Target, a NifU family protein from Actinomycetota: MSGRRQPDIESVVSALHPFSSGLEADGYTLQVGLADGEGLCVEIVAGPEACEDCLIPKEMFTQMIVSTLDSKGLAFERVTLVYPNDRN

Starting antibody Fv: VH: EVKLVESGGGLVKPGGSLKLSCAASGFTISNYVMSWIRQTPEKRLEWVATILPDGINKYYPDSVKGRFTISKDNARNTLYLQMSSLRSGDTALYYCTRSPVLRPGMDVWGQGTTVTVSS VL: DVLMTQTPLSLPVSLGDQASISCRSSQSLLDSDGNNYAEWYLQKPGQSPKLLIYKVSNRASGVPDRFSGSGSGTDFTLKISRVEAEDLGVYYCFQSRFFISTFGSGTKLEIK

Co-folded model of the target and the binder:
Amino acid sequence: MSGRRQPDIESVVSALHPFSSGLEADGYTLQVGLADGEGLCVEIVAGPEACEDCLIPKEMFTQMIVSTLDSKGLAFERVTLVYPNDRN
Amino acid sequence: EVKLVESGGGLVKPGGSLKLSCAASGFTISNYVMSWIRQTPEKRLEWVATILPDGINKYYPDSVKGRFTISKDNARNTLYLQMSSLRSGDTALYYCTRSPVLRPGMDVWGQGTTVTVSS
Amino acid sequence: DVLMTQTPLSLPVSLGDQASISCRSSQSLLDSDGNNYAEWYLQKPGQSPKLLIYKVSNRASGVPDRFSGSGSGTDFTLKISRVEAEDLGVYYCFQSRFFISTFGSGTKLEIK
């Protein structure tokens, strides 16, 4: 076992697969990125068929993501969730 | 056809235990947020338990925390509610529900299974 | 917990009438994402509850356009433009902003 301290993107994608799989059925894509300072950015991208008003509370979904990552040993100091309308 | 069917209800004495099942068909429960909702004899609806898609993270109101355990078996496509230390206030019709991960609303409900807690 | 107060508790109508049901929450249902998270469910006699409206004003699949929802913050309204016999039953509001989710006490829509 190596002395790795920070989860890699592939492990995060695998842990969040139940969410990303459900999202794709509703026309959304979940994308992840690692940031400086041991942060994780999770972006929800709306496709052309996505329901514009179908998202749950951002704070609630952030807590779901954090809880799932923590339960799999993939904790981050900071998790930022970006919804499609945040970029207006 | 998307469908949820609850079973395992019955008459039980206070302090007793009961395990409810909810069989899902027409969709894969592993991609959904699954919950139990109960309807009291007074026709009030109360949320009882939620399990996240990971099958590990679970949420309960204080009224049942420590007494009820939600669980699921993705291979059998079945949701469970283990109830213990039952009280007369737990008498209700118990529904299982599903919610999409990113769409608000419990869009599928079962027909319910009745739990009666009586001396 | 967020208290959801419904009025009226009973609403007698004639077929073809407009009906209006109010729900007030003890805390704002407006999230930091700019959306309000209130839902409406209908339980017809002898049936399970069914989702009518989510996020205040979005009709669930198969819900007729005579149903409409509105509101923000702590005040929410469900309207039925022309009541039909199939609309009879008990209507529940529900807040889904928080994990500890809560229902209103219900409004029984019934024929006068």

VH meets target helices around F19 and T68, while its CDR-H3 loop reaches a hydrophobic patch formed by L23, L55, I56 and F61. VL lies along the D53 to P57 loop and the following helix. Antibody residues carry a VH or VL prefix, target residues carry none, and numbering is sequential along each chain. Every structure, gain, loss and neutral result here is estimated by computation rather than measured.

## Design 1

VL Y37 packs against I56 and P57 and hydrogen-bonds to the L55 backbone. What does VL Y37W do?

The design ranks about level with the start, which remains the reference, the best design so far. Tryptophan loses the hydrogen bond but adds packing against L55, plausibly an even trade.

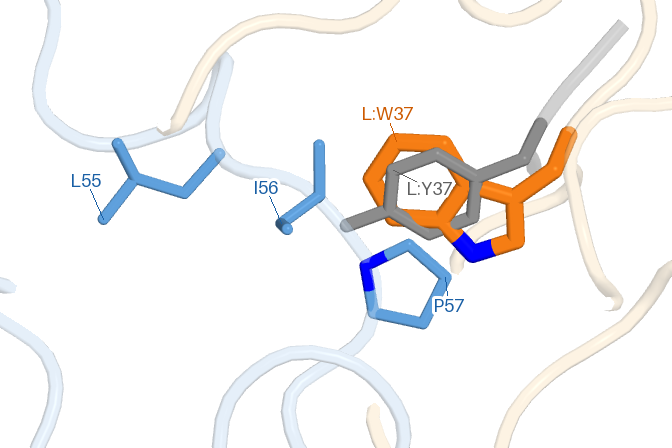
VL Y37W beside L55, I56 and P57, with the old side chain gray, the new one orange and target residues blue. Throughout, dashed lines are the polar contacts of just the one model drawn; the text goes by what most predictions agree on, which may be fewer bonds.

## Design 2

VL S101 has no consistent target contact. Does VL S101R matter?

It brings a predicted gain and becomes the reference. Arginine only grazes M60, while VL K55 gains contact with C54. These contacts do not clearly explain the improvement.

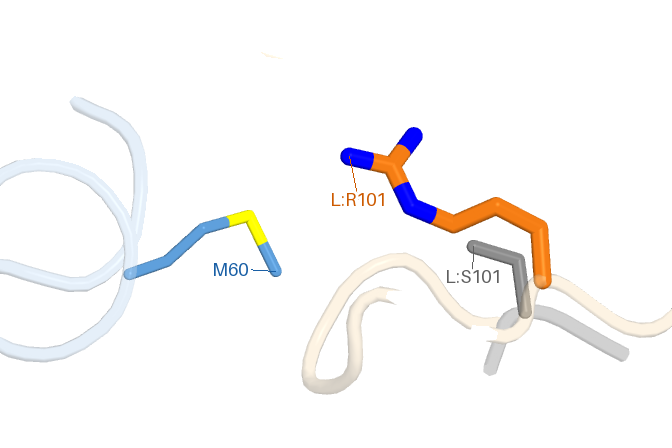
VL S101R near M60.

## Design 3

VH D54 rests against T68 and hydrogen-bonds to it. What follows when VH D54N removes its charge?

The design ranks far lower and is dropped. Asparagine keeps a hydrogen bond to T68 but loses the packing, and VH N57 loses its own bond to T68. The carboxylate may organize this polar cluster better than an amide.

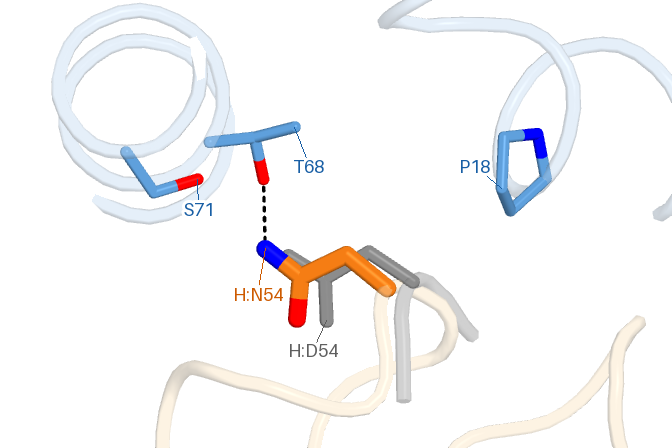
VH D54N with P18, T68 and S71.

## Design 4

VL F98 brushes M60, and VL F99 covers M60, Q63 and M64. How does VL F98Y/F99L fare?

The predicted loss is large, so the reference stands. Tyrosine still just brushes M60, while leucine no longer reaches M64. Reduced hydrophobic coverage is a possible cause, but this design cannot separate the substitutions.

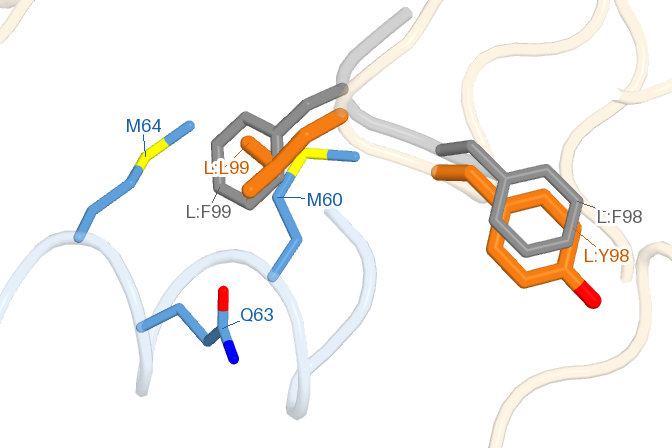
VL F98Y/F99L with M60, Q63 and M64.

## Design 5

VH L102 nestles among L23, Y28, I44, L55, I56, F61 and Y83, while VL S96 skims P57 and M60. Where does VH L102V/VL S96T rank?

It ranks far lower, and neither substitution is kept. Valine retains a backbone hydrogen bond to I56 but loses packing with I44, I56 and Y83. Threonine's contacts resemble serine's. Valine may underfill the pocket, though either change could contribute.

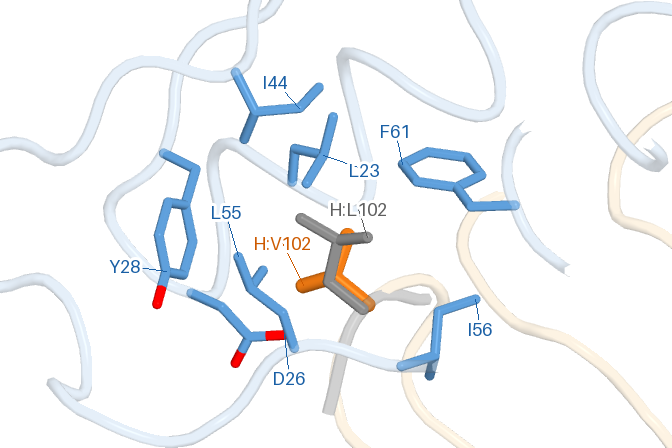
VH L102V among L23, Y28, I44, L55, I56 and F61.

## Design 6

VH L52 sits against M64, and VL N58 hardly reaches C54. What comes of VH L52V/VL N58K?

A predicted gain makes this the reference. Valine contacts both F19 and M64, and lysine lies against D53 and C54, forming a salt bridge with D53. Better hydrophobic fit and charge pairing could each help.

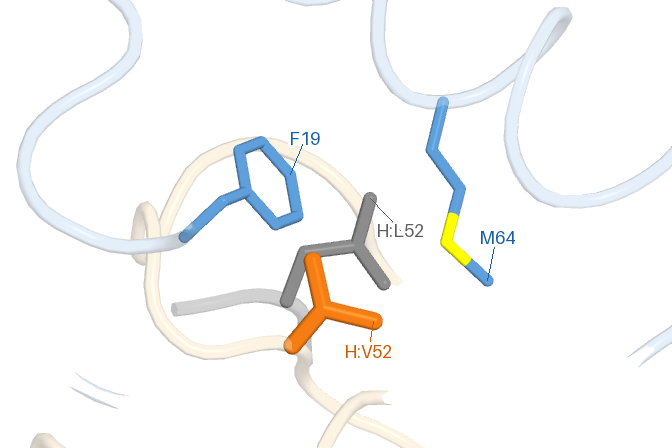
VH L52V with F19 and M64.

## Design 7

VH N57 hydrogen-bonds to T68 and the M64 backbone. How does the longer amide of VH N57Q compare?

It ranks lower and is set aside. Glutamine keeps both bonds and adds packing with M64 and S67, but VH D54 loses contact with P18 and F19. The extra length may displace the surrounding loop.

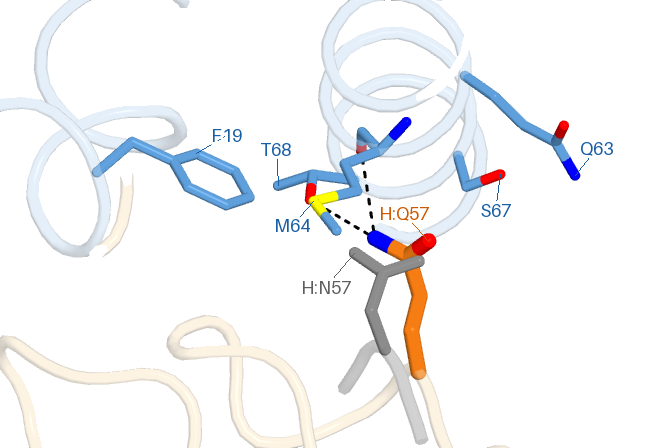
VH N57Q with M64, S67 and T68.

## Design 8

VH L102 now contacts L23, I44, L55, I56 and F61. What happens with its isomer, in VH L102I?

The result is a predicted loss, so leucine stays. Isoleucine keeps the backbone bond but trades packing with I44 and I56 for D26 and Y28. Like valine, it branches next to the backbone, a shape that may suit this pocket poorly.

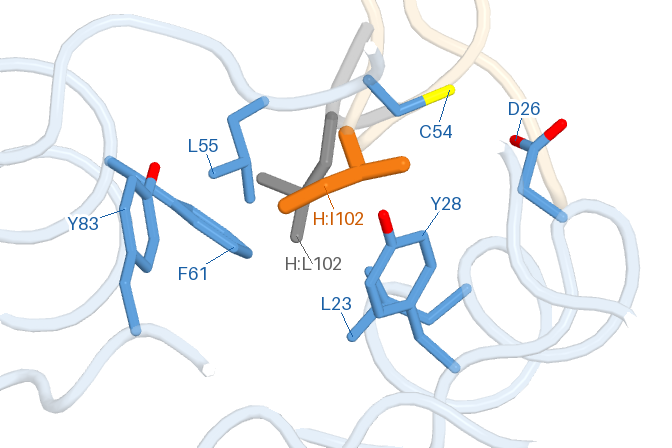
VH L102I among L23, D26, Y28, L55 and F61.

## Design 9

VL K58 touches C54 and forms a salt bridge with D53. What is the effect of VL K58E?

A large predicted loss leaves the reference unchanged. Glutamate gives up both contacts and sets a negative charge beside D53, probably turning attraction into repulsion.

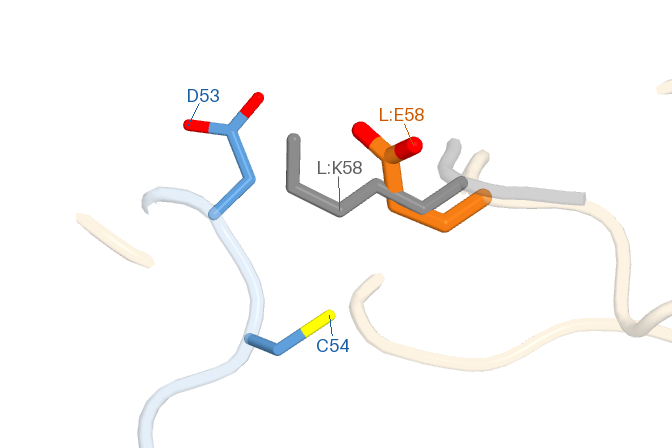
VL K58E beside D53 and C54.

## Design 10

VL D31 leans on P57, close to the similarly charged E59. How does VL D31G rank?

It ranks about the same and is not adopted. Glycine makes only glancing contact with E59. Relief of repulsion may offset the lost P57 packing.

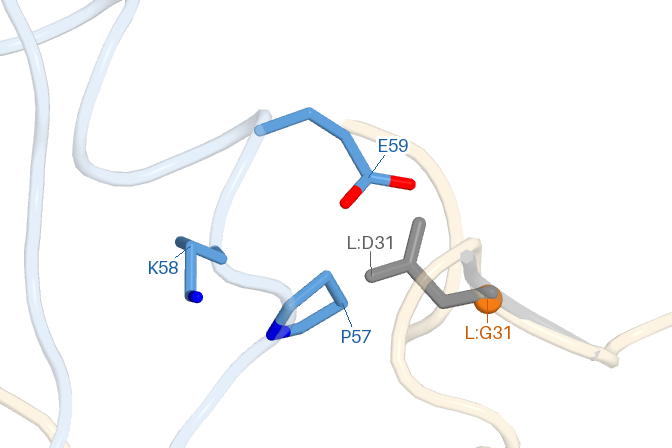
VL D31G with the target's P57, K58 and E59.

## Design 11

VH R103 lightly touches C54 and I56, and VH P104 packs against L55 and I56. What does VH R103I/P104K yield?

It yields a large predicted loss and is discarded. Isoleucine contacts L55 through P57 and bonds backbone to backbone with C54, while lysine pairs with D26. However, VH L102 loses its packing and hydrogen bond with I56. The pair, which removes a rigid proline, may reshape CDR-H3 at a cost the new contacts cannot repay.

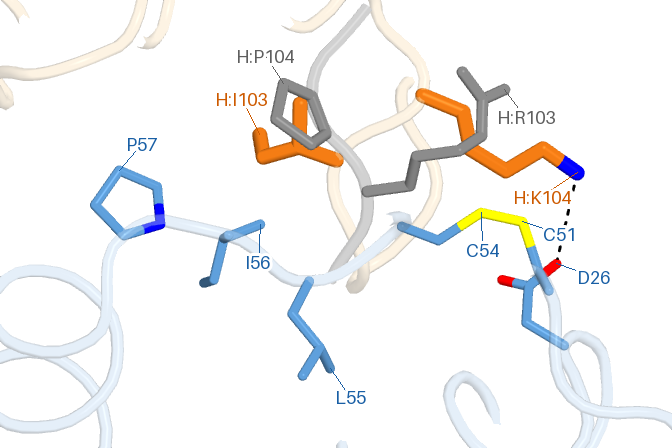
VH R103I/P104K with D26, C51 and C54 through P57.

## Design 12

VL N35 makes no lasting contact with the target. Does VL N35D change the ranking?

The design ranks higher and becomes the reference. Aspartate makes no lasting contact either, but VH R103 gains a salt bridge to D26. The benefit may be indirect, by a route the contacts do not reveal.

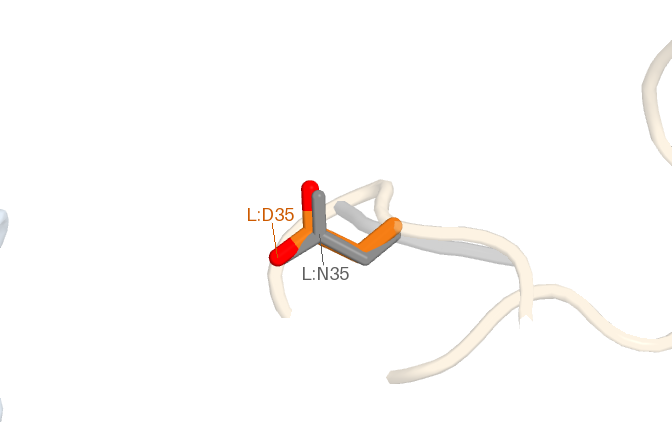
VL N35D, with no target residue near enough to draw.

## Design 13

VL R97 forms a salt bridge with E59. Where does VL R97E leave the design?

It ranks lower, and arginine is retained. Glutamate merely skims P57 and M60. The E59 bridge disappears, as does the one between VH R103 and D26, which together likely explain the drop.

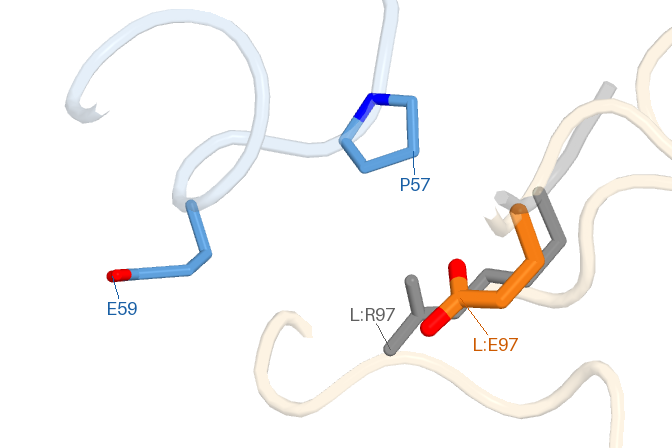
VL R97E near P57 and E59.

## Design 14

VH S30 has marginal contact with P18. What does VH S30A change?

The predicted effect is neutral, and the reference stands. Alanine grazes P18 too, suggesting that the hydroxyl contributes little.

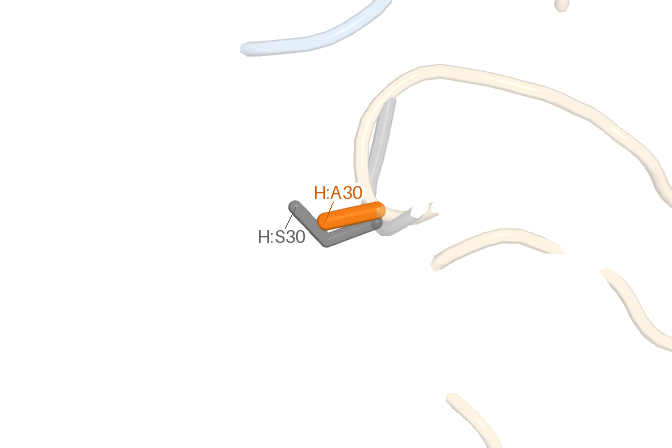
VH S30A, with no target residue close enough to show.

## Design 15

VL F99 still spans M60, Q63 and M64. How does VL F99L fare alone?

It gives a predicted loss and is not kept. Leucine holds only M60, so the broad ring probably covers this helix better. The larger loss in design 4 could reflect VL F98Y or the different reference.

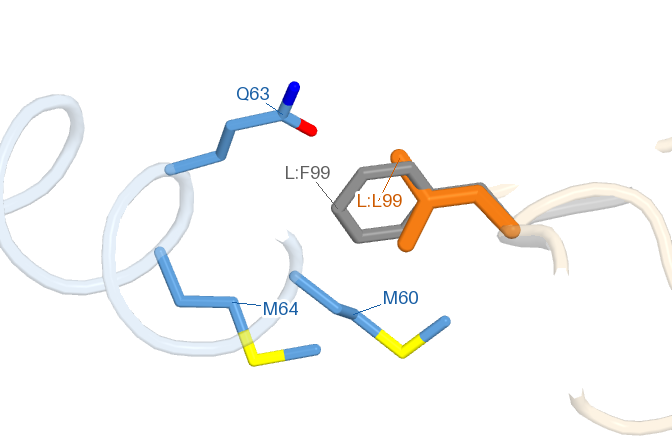
VL F99L with M60, Q63 and M64.

## Design 16

VH V101 touches G22, and VH L102 contacts L23, I44, I56 and F61. What results from VH V101S/L102F?

The ranking is essentially unchanged, and the reference is kept. Serine still meets G22. Phenylalanine preserves the I56 backbone bond and exchanges I44 for F19 and M64. The pocket seems to accept an aromatic ring, at least alongside this serine.

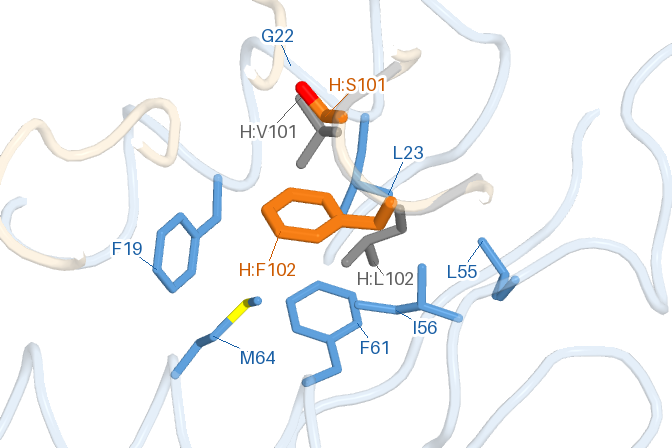
VH V101S/L102F among F19, G22, L23, I56, F61 and M64.

## What the predictions favor

Design 12 is the best overall. It carries VH L52V and VL N35D/N58K/S101R and ranks far higher than the start, with a confidently modelled interface.

Its sequence: VH: EVKLVESGGGLVKPGGSLKLSCAASGFTISNYVMSWIRQTPEKRLEWVATIVPDGINKYYPDSVKGRFTISKDNARNTLYLQMSSLRSGDTALYYCTRSPVLRPGMDVWGQGTTVTVSS VL: DVLMTQTPLSLPVSLGDQASISCRSSQSLLDSDGDNYAEWYLQKPGQSPKLLIYKVSKRASGVPDRFSGSGSGTDFTLKISRVEAEDLGVYYCFQSRFFIRTFGSGTKLEIK

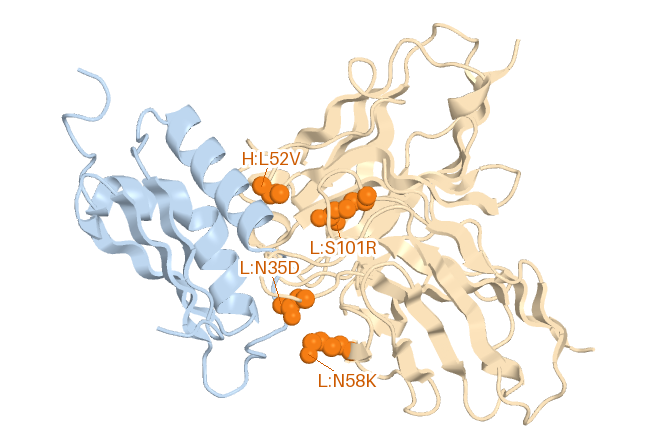
The final complex, with the target pale blue, the antibody pale orange and substituted side chains as orange spheres.

The predictions favor a hydrophobic center, with leucine at VH 102 packed against I56 and bonded to its backbone, and phenylalanine at VL 99 across M60, Q63 and M64. Near T68 they favor short polar side chains, VH D54 and VH N57. The target's acidic residues are matched by positive partners: VL K58 for D53, VL R97 for E59 and VH R103 for D26. VH V52 was favored together with VL K58, while VL D35 and VL R101 help for less evident reasons.

They disfavor isoleucine and probably valine at VH 102, leucine at VL 99, neutralizing VH D54, lengthening VH N57, placing acids opposite D53 or E59, and the VH R103I/P104K pair. VH 30, VL 31 and VL 37 tolerate the substitutions tried. Extra contacts alone do not ensure a predicted gain, especially when neighboring residues lose theirs.